User: The target is a DUF86 domain-containing protein from unclassified Candidatus Micrarchaeota.

Target sequence: MKLDSPLFRLKHILERIEMIDLFMDCVSKKEFMENREKQEAVLRCFEIIGEAVNQLSKEFTKKHARVDWSNSVGLRIRAAHLYYSIDWNIVWDSYKNALPQFKQQIEKIIAEEENKT

Starting minibinder sequence: SKERLLEAIAEAIREKFADEPELAEELIKHFRGLGAKGKSSSEILAILRKVTPDLYDEVMRALEAESQ

Predicted structure:
Amino acid sequence: MKLDSPLFRLKHILERIEMIDLFMDCVSKKEFMENREKQEAVLRCFEIIGEAVNQLSKEFTKKHARVDWSNSVGLRIRAAHLYYSIDWNIVWDSYKNALPQFKQQIEKIIAEEENKT
Amino acid sequence: SKERLLEAIAEAIREKFADEPELAEELIKHFRGLGAKGKSSSEILAILRKVTPDLYDEVMRALEAESQ
């Protein structure tokens, strides 16, 4: 049974972030650029993250406005992929330079929401 | 055994990610790679628990049932 709560959705997002980190552990940019299966798995994770962020209520995103939800890594990749061929350099850059901060923000919100039992 | 652990992990991944076969395959490949690199069963379980705690619980239940 799935609850469609913000906390459940954030945990789902975090799971996909952890999967990206696992897939890319000890992976160089050259290795990523040469591995279509890994590229597609990582892209799918980012797309799922973006879909989940897009489904967060305006009430919830306003409550946590310190996160720039509309420019989050998942939504940027989802929008770029919708109408354009994907640039795998952008996916790599998102993993290296944006995802770590986003992960920390998600972890902090989950901790805050769990403490409000 | 480590081989049985990896089989149980693969089975749980296929079940959880049945609708996402590309993700399932990459995840299974990663865990099998950990085994091939000599990671212990306890190290593999720790990684599974960190990434997908619900799969960790499922695998542990499956292995406990087999030890009867």
């Amino acid at each position: 049974m799935k609850l469609d709560s913000p906390l459940f959705r954030l945990k789902h997002i975090l799971e996909r972030i952890e999967m990206i980190d696992l897939f890319m552990d000890c992976v160089s940019k050259k290795e990523f650029m040469e591995n279509r299966e890994k590229q597609e798995a990582v892209l799918r994770c980012f797309e799922i993250i973006g879909e989940a962020v897009n489904q967060l209520s305006k009430e919830f995103t306003k409550k946590h406005a310190r996160v720039d939800w509309s420019n989050s890594v998942g939504l940027r990749i989802r929008a770029a992929h919708l109408y354009y061929s994907i640039d795998w350099n952008i996916v790599w850059d998102s993993y290296k330079n944006a995802l770590p901060q986003f992960k920390q923000q998600i972890e902090k919100i989950i901790a805050e929401e769990e403490n409000k039992t | 055994s480590k081989e049985r652990l990896l089989e149980a992990i693969a089975e749980a991944i296929r079940e959880k990610f049945a609708d996402e076969p590309e993700l399932a395959e990459e995840l299974i490949k990663h865990f099998r790679g950990l085994g091939a690199k000599g990671k212990s069963s306890s190290e593999i379980l720790a990684i599974l628990r960190k990434v997908t705690p619900d799969l960790y619980d499922e695998v542990m239940r499956a292995l406990e049932a087999e030890s009867q």

All structures and binding effects here are computed predictions, untested by experiment.

The binder's Phe17 rests on target Met19, and its Leu23 sits among target Met19, Phe23, Ala41, Arg44 and Cys45. Would Phe17Leu with Leu23Ala count as affinity-maturing?

Model: No, predicted affinity erodes sharply, so the starting design remains the running best. The mutant has no reliable bound pose. Shrinking two neighboring hydrophobic side chains may leave too much empty space, though neither edit can be blamed alone.

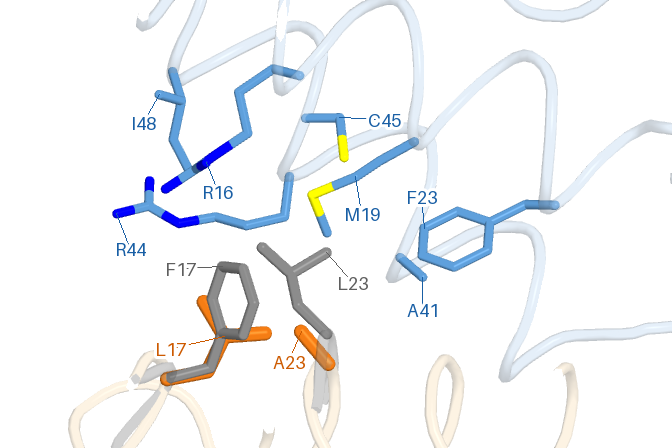
Phe17Leu and Leu23Ala overlaid on the earlier pose near target Met19, Phe23 and Arg44, with old side chains gray, new ones orange and target residues blue. Only one of the repeated predictions is pictured each time, with dashes for its possible hydrogen bonds; the text follows the consensus of the predictions, so the two can differ.

User: Binder Glu20, in a loop, forms a salt bridge with target Arg44, while Val51 touches target Glu18, Met19 and Leu22. Does Glu20Lys with Val51Ile leave binding intact?

Model: No, it severely impairs predicted binding, and no convincing complex emerges. Placing a positive lysine beside target Arg44 is a plausible cause, although the isoleucine may contribute.

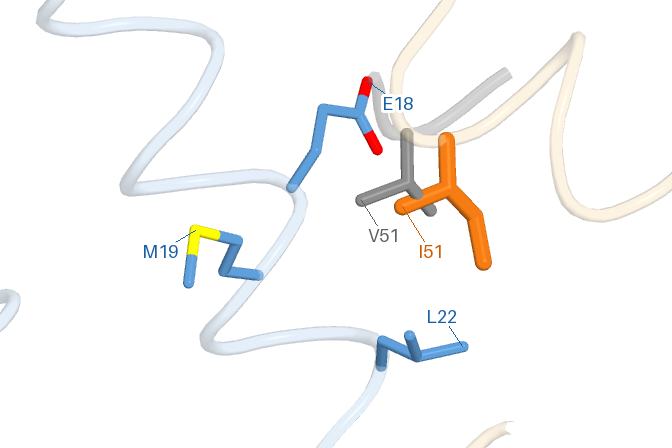
Val51Ile overlaid on the earlier pose beside target Glu18, Met19 and Leu22.

User: Binder Leu27 lies against target Phe23, and Thr52 against target Glu15. Compared with the running best, does Leu27Ile with Thr52Tyr improve binding?

Model: No, predicted binding declines steeply, and the binder's placement becomes uncertain. Isoleucine branches closer to the backbone and tyrosine adds bulk to a loop, so either could spoil the fit.

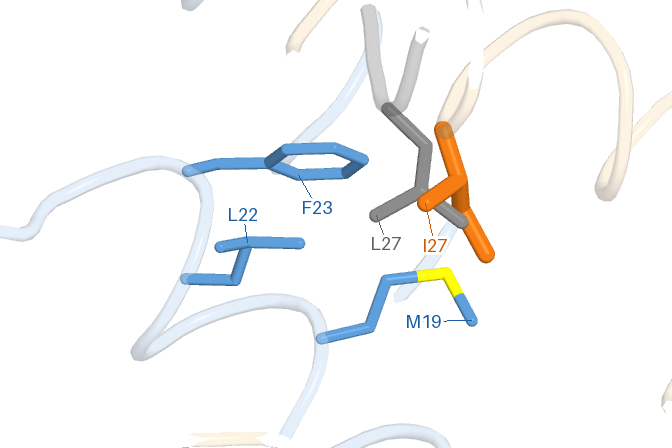
Leu27Ile beside target Met19, Leu22 and Phe23.

User: Would Phe17Ala with Leu27Ile, changing the binder's contacts with target Met19 and Phe23 respectively, mature affinity?

Model: No, modeled affinity erodes badly. With no dependable pose to inspect, the cause could be the cavity left by alanine, the altered shape at position 27, or both.

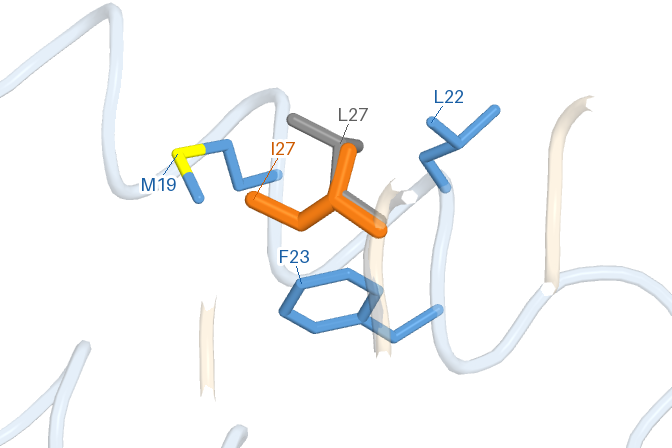
Leu27Ile overlaid on the earlier pose near target Met19, Leu22 and Phe23.

User: Binder Glu22 only grazes target Ala41. Does Glu22Gln, together with Leu27Ile at the contact with target Phe23, leave binding intact?

Model: No, it impairs predicted binding, and the pose is again unresolved. Leu27Ile is common to three weakened mutants, which makes it a suspect without isolating its effect.

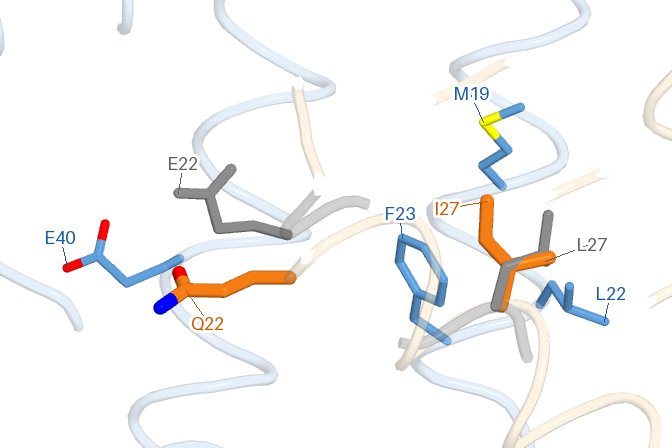
Glu22Gln and Leu27Ile with target Met19, Phe23 and Glu40.

User: Binder Lys29 makes a salt bridge with target Glu37. Does the Lys29Gln version bind better than the running best?

Model: No, predicted binding is on a par, and the edit is not kept. Glutamine hardly reaches target Glu37, suggesting that this salt bridge contributes little.

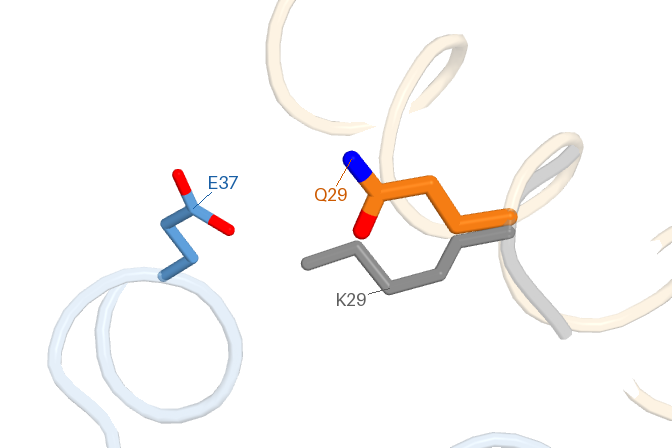
Lys29Gln beside target Glu37.

User: Binder Leu23, on the second helix, nestles among target Met19, Phe23, Ala41, Arg44 and Cys45. Would Leu23Tyr be an affinity-maturing edit?

Model: No, computed affinity drops sharply. The mutant finds no trustworthy pose, probably because tyrosine's long, polar-tipped ring is too large for this site.

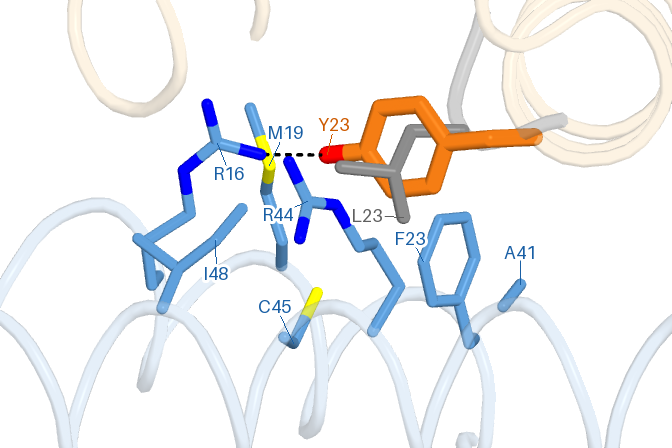
Leu23Tyr among target Met19, Phe23, Ala41, Arg44 and Cys45.

User: Binder Lys16 and Glu20 form salt bridges with target Glu15 and Arg44, respectively. Does Lys16Arg with Glu20Asp leave binding intact?

Model: Yes, predicted binding is essentially untouched, and the running best stands. Both bridges survive, as fits edits that conserve charge. Binder Leu27 gains contact with target Met19, while the new arginine sits near the target's own Arg16, a possible source of repulsion.

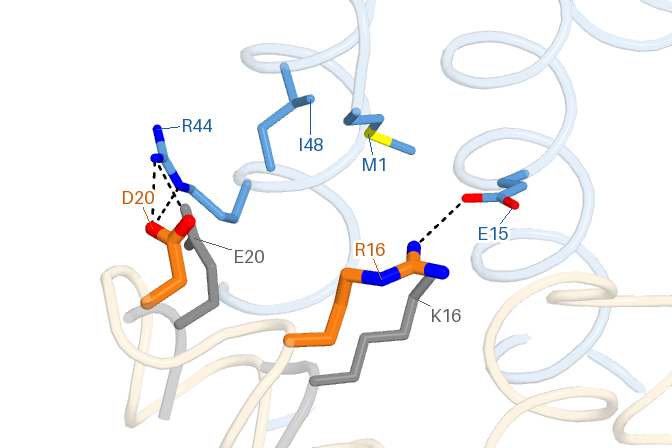
Lys16Arg and Glu20Asp with target Glu15, Arg44 and Ile48.

User: Binder Phe17 touches target Met19, and Val51 touches target Glu18, Met19 and Leu22. Does Phe17Gln with Val51Trp improve on the running best?

Model: No, modeled binding is about level, so neither edit is kept. Gln17 retains target Met19 and hydrogen-bonds to target Arg16. Trp51 lies against target Asp21, Leu22 and Asp25, hydrogen-bonding to the last. Other contacts shift, and binder Glu26 loses its bridge to target Lys38, so gains and losses may cancel.

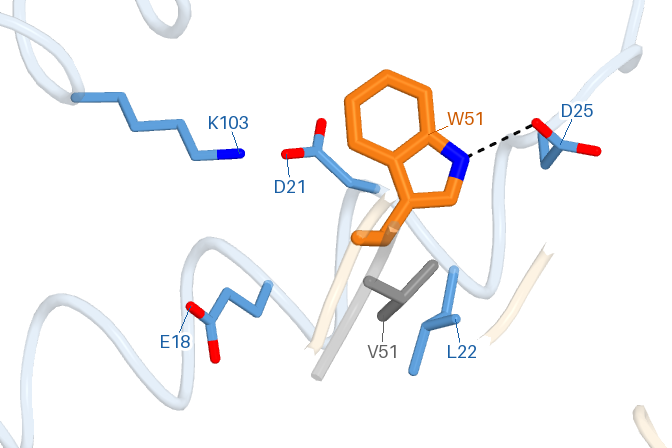
Val51Trp near target Asp21, Leu22 and Asp25, with the old binder overlaid on the new pose.

User: Would Leu23Val, shortening the binder leucine that meets target Met19, Phe23, Ala41, Arg44 and Cys45, mature affinity?

Model: Yes, predicted affinity matures greatly, and this mutant becomes the running best. Val23 itself rests only on target Arg44, but binder Glu20 adds a salt bridge to target Arg16, and binder Glu22 settles against target Ala41 and Arg44. A compact hydrophobic residue may let its neighbors seat better.

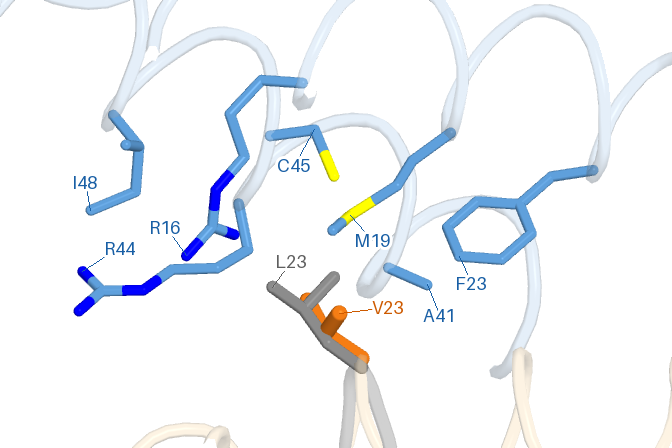
Leu23Val with target Arg16, Met19, Ala41 and Arg44.

User: Binder Glu20 now bridges target Arg16 and Arg44, while Glu22 touches target Glu40, Ala41 and Arg44. Does Glu20Gln with Glu22Asp leave binding intact?

Model: No, it impairs expected binding. Gln20 hydrogen-bonds to target Arg16 and touches target Ile48, but both of the old salt bridges are gone. Asp22 forms its own bridge to target Arg44, which apparently does not compensate.

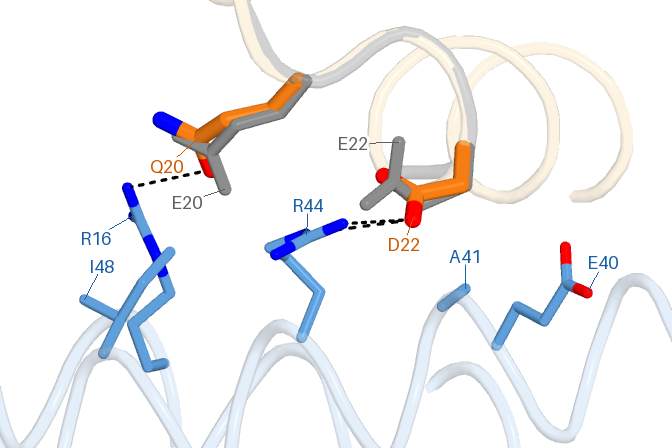
Glu20Gln and Glu22Asp near target Arg16, Glu40, Arg44 and Ile48.

User: Binder Leu27 currently contacts target Met19 and Phe23. Does Leu27Ile alone improve binding over the running best?

Model: No, predicted binding declines greatly. Isoleucine keeps both partners, but binder Glu22 loses target Ala41 and binder Thr52 loses target Met19. Its branching may shift how the helix sits, which would also fit the earlier mutants carrying this edit.

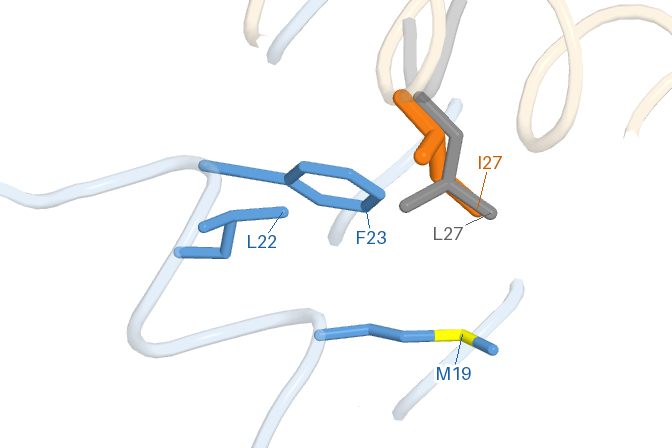
Leu27Ile with target Met19, Leu22 and Phe23.

User: In the running best, binder Lys16 only brushes target Glu15, and His30 leans on target Leu22. Would Lys16Arg with His30Thr be affinity-maturing?

Model: Yes, computed affinity rises sharply, and both edits join Val23 in the running best. The new arginine forms a salt bridge with target Glu15. Thr30 keeps contact with target Leu22, which binder Phe31 now touches too. Better charge pairing or a snugger fit around that leucine could be responsible, but the credit cannot be divided.

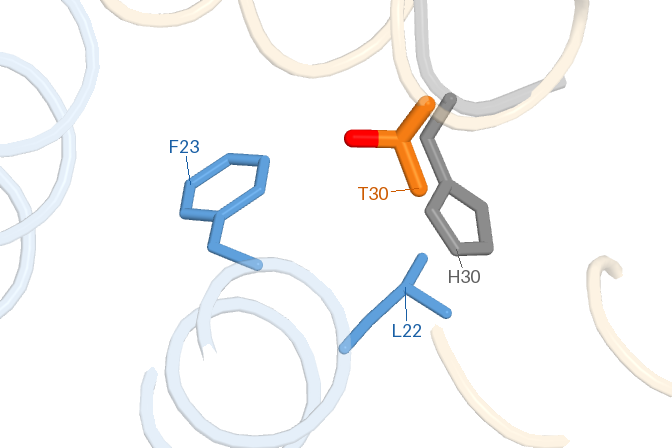
His30Thr beside target Leu22 and Phe23.

User: Binder Lys50, on the third helix, scarcely reaches target Glu18. Does Lys50Arg leave binding intact?

Model: Yes, predicted binding is essentially unchanged, and lysine stays. Arginine forms a salt bridge with target Glu18, but the cost of shedding water and fixing a flexible side chain may offset it.

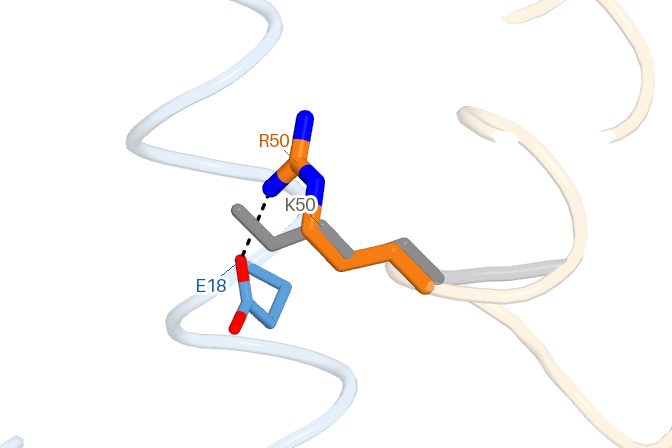
Lys50Arg beside target Glu18.

User: Binder Glu22 lies against target Glu40 and Arg44, and Thr52 against target Glu15 and Met19. Does the version with Glu22Gly and Thr52Ser bind better?

Model: Yes, predicted binding improves, and both edits are carried forward. Ser52 hydrogen-bonds to target Glu15. Gly22 only skims target Ala41, which binder Val23 now contacts, while binder Lys29 loses its bridge to target Glu37. The gain may come from the hydrogen bond, from removing an acid beside target Glu40, or from both.

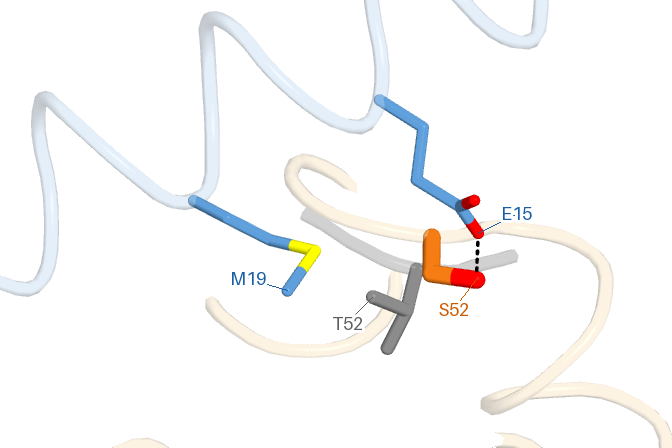
Thr52Ser with target Glu15 and Met19.

User: Binder Glu20 still pairs with target Arg16 and Arg44. Would Glu20Lys on its own mature affinity?

Model: No, modeled affinity erodes severely. Lysine touches target Ile48, but it forfeits both salt bridges and brings positive charge near target Arg16. Alongside the aspartate and glutamine mutants, this suggests that the position needs a negative charge.

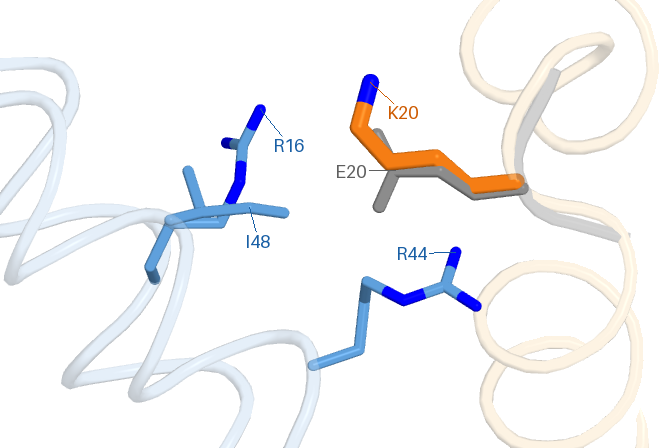
Glu20Lys near target Arg16, Arg44 and Ile48.

User: Binder Thr30 rests on target Leu22, while Leu34 has no consistent target contact. Does Thr30Ser with Leu34Ala leave binding intact?

Model: No, it greatly impairs predicted binding. Ser30 contacts target Phe23 instead, and Ala34 only grazes target Phe23 and Lys38. Losing threonine's methyl group may loosen the interface, or losing the leucine may weaken the binder's own packing.

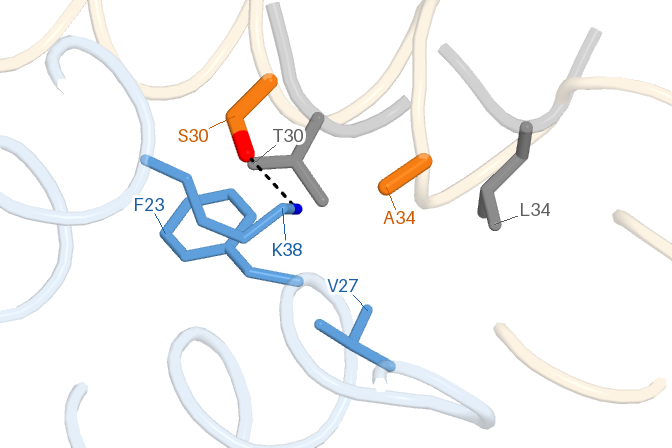
Thr30Ser and Leu34Ala near target Phe23, Val27 and Lys38, with the old binder overlaid on the new pose.

User: Binder Leu27 meets target Phe23, and Phe31 meets target Leu22. Compared with the running best, does Leu27Val with Phe31Trp improve binding?

Model: No, expected binding falls steeply, and no reliable pose remains. Valine branches near the backbone as isoleucine does and may cause similar trouble, while tryptophan could crowd target Leu22.

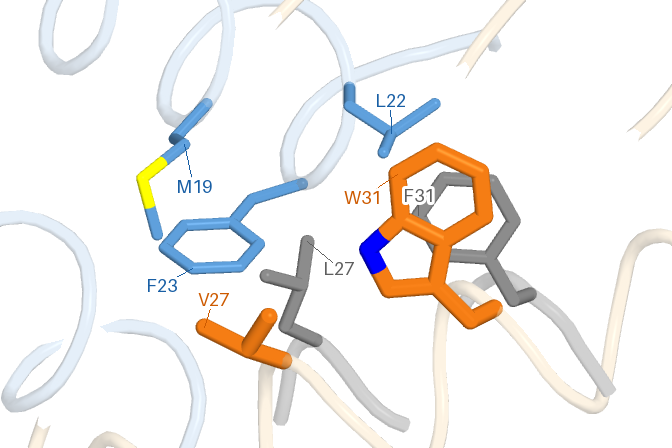
Leu27Val and Phe31Trp with target Met19, Leu22 and Phe23.

User: Binder Gly22 lightly touches target Ala41, and Ser52 hydrogen-bonds to target Glu15. Would Gly22Leu with Ser52Asn count as affinity-maturing?

Model: No, predicted affinity erodes sharply. The new leucine contacts target Glu40. Asn52 still touches target Glu15 but lacks the hydrogen bond, and binder Arg16 loses its bridge to the same glutamate. Losing both links is a plausible cause, though bulk at position 22 may also matter.

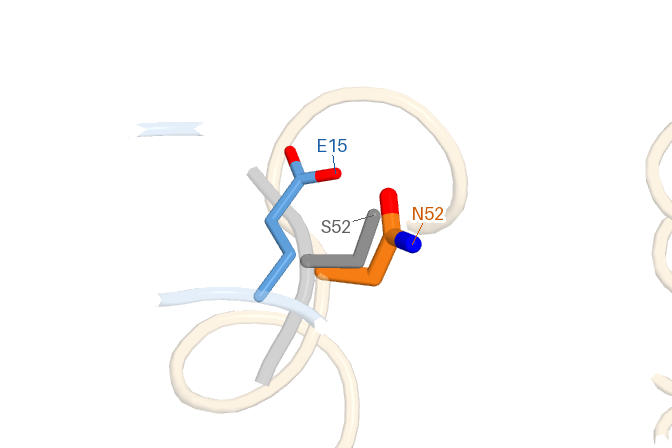
Ser52Asn beside target Glu15.

User: Which design is best overall?

Model: It carries Lys16Arg, Glu22Gly, Leu23Val, His30Thr and Thr52Ser. Its interface is modeled with confidence, and it is predicted to bind far better than the starting design.

Final sequence: SKERLLEAIAEAIRERFADEPGVAEELIKTFRGLGAKGKSSSEILAILRKVSPDLYDEVMRALEAESQ

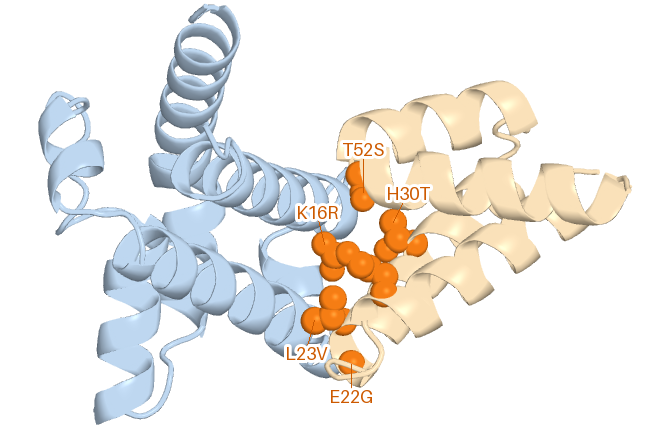
The whole final complex, with the target pale blue, the binder pale orange and side chains that differ from the start as orange spheres.

User: What does this target want from a binder?

Model: The predictions favor a closely fitted hydrophobic center with polar partners around it. Binder Phe17, Leu27, Thr30, Phe31, Ile47 and Val51 cover the helical patch formed by target Met19, Leu22 and Phe23. Single edits give the clearest support to leucine at binder position 27, a compact valine at 23 against target Ala41 and Arg44, and an acid at 20 facing target Arg16 and Arg44.

Paired edits add support for binder Arg16 and Ser52, which both engage target Glu15, and for Thr30 and Gly22, though their separate contributions are unknown. Salt bridges from binder positions 29 and 50 appear optional.

The predictions argue against a bulky ring at binder position 23, positive charge at 20 and branching near the backbone at 27. Less certainly, they also disfavor trimming binder positions 30 and 34 together, or giving up the polar links to target Glu15.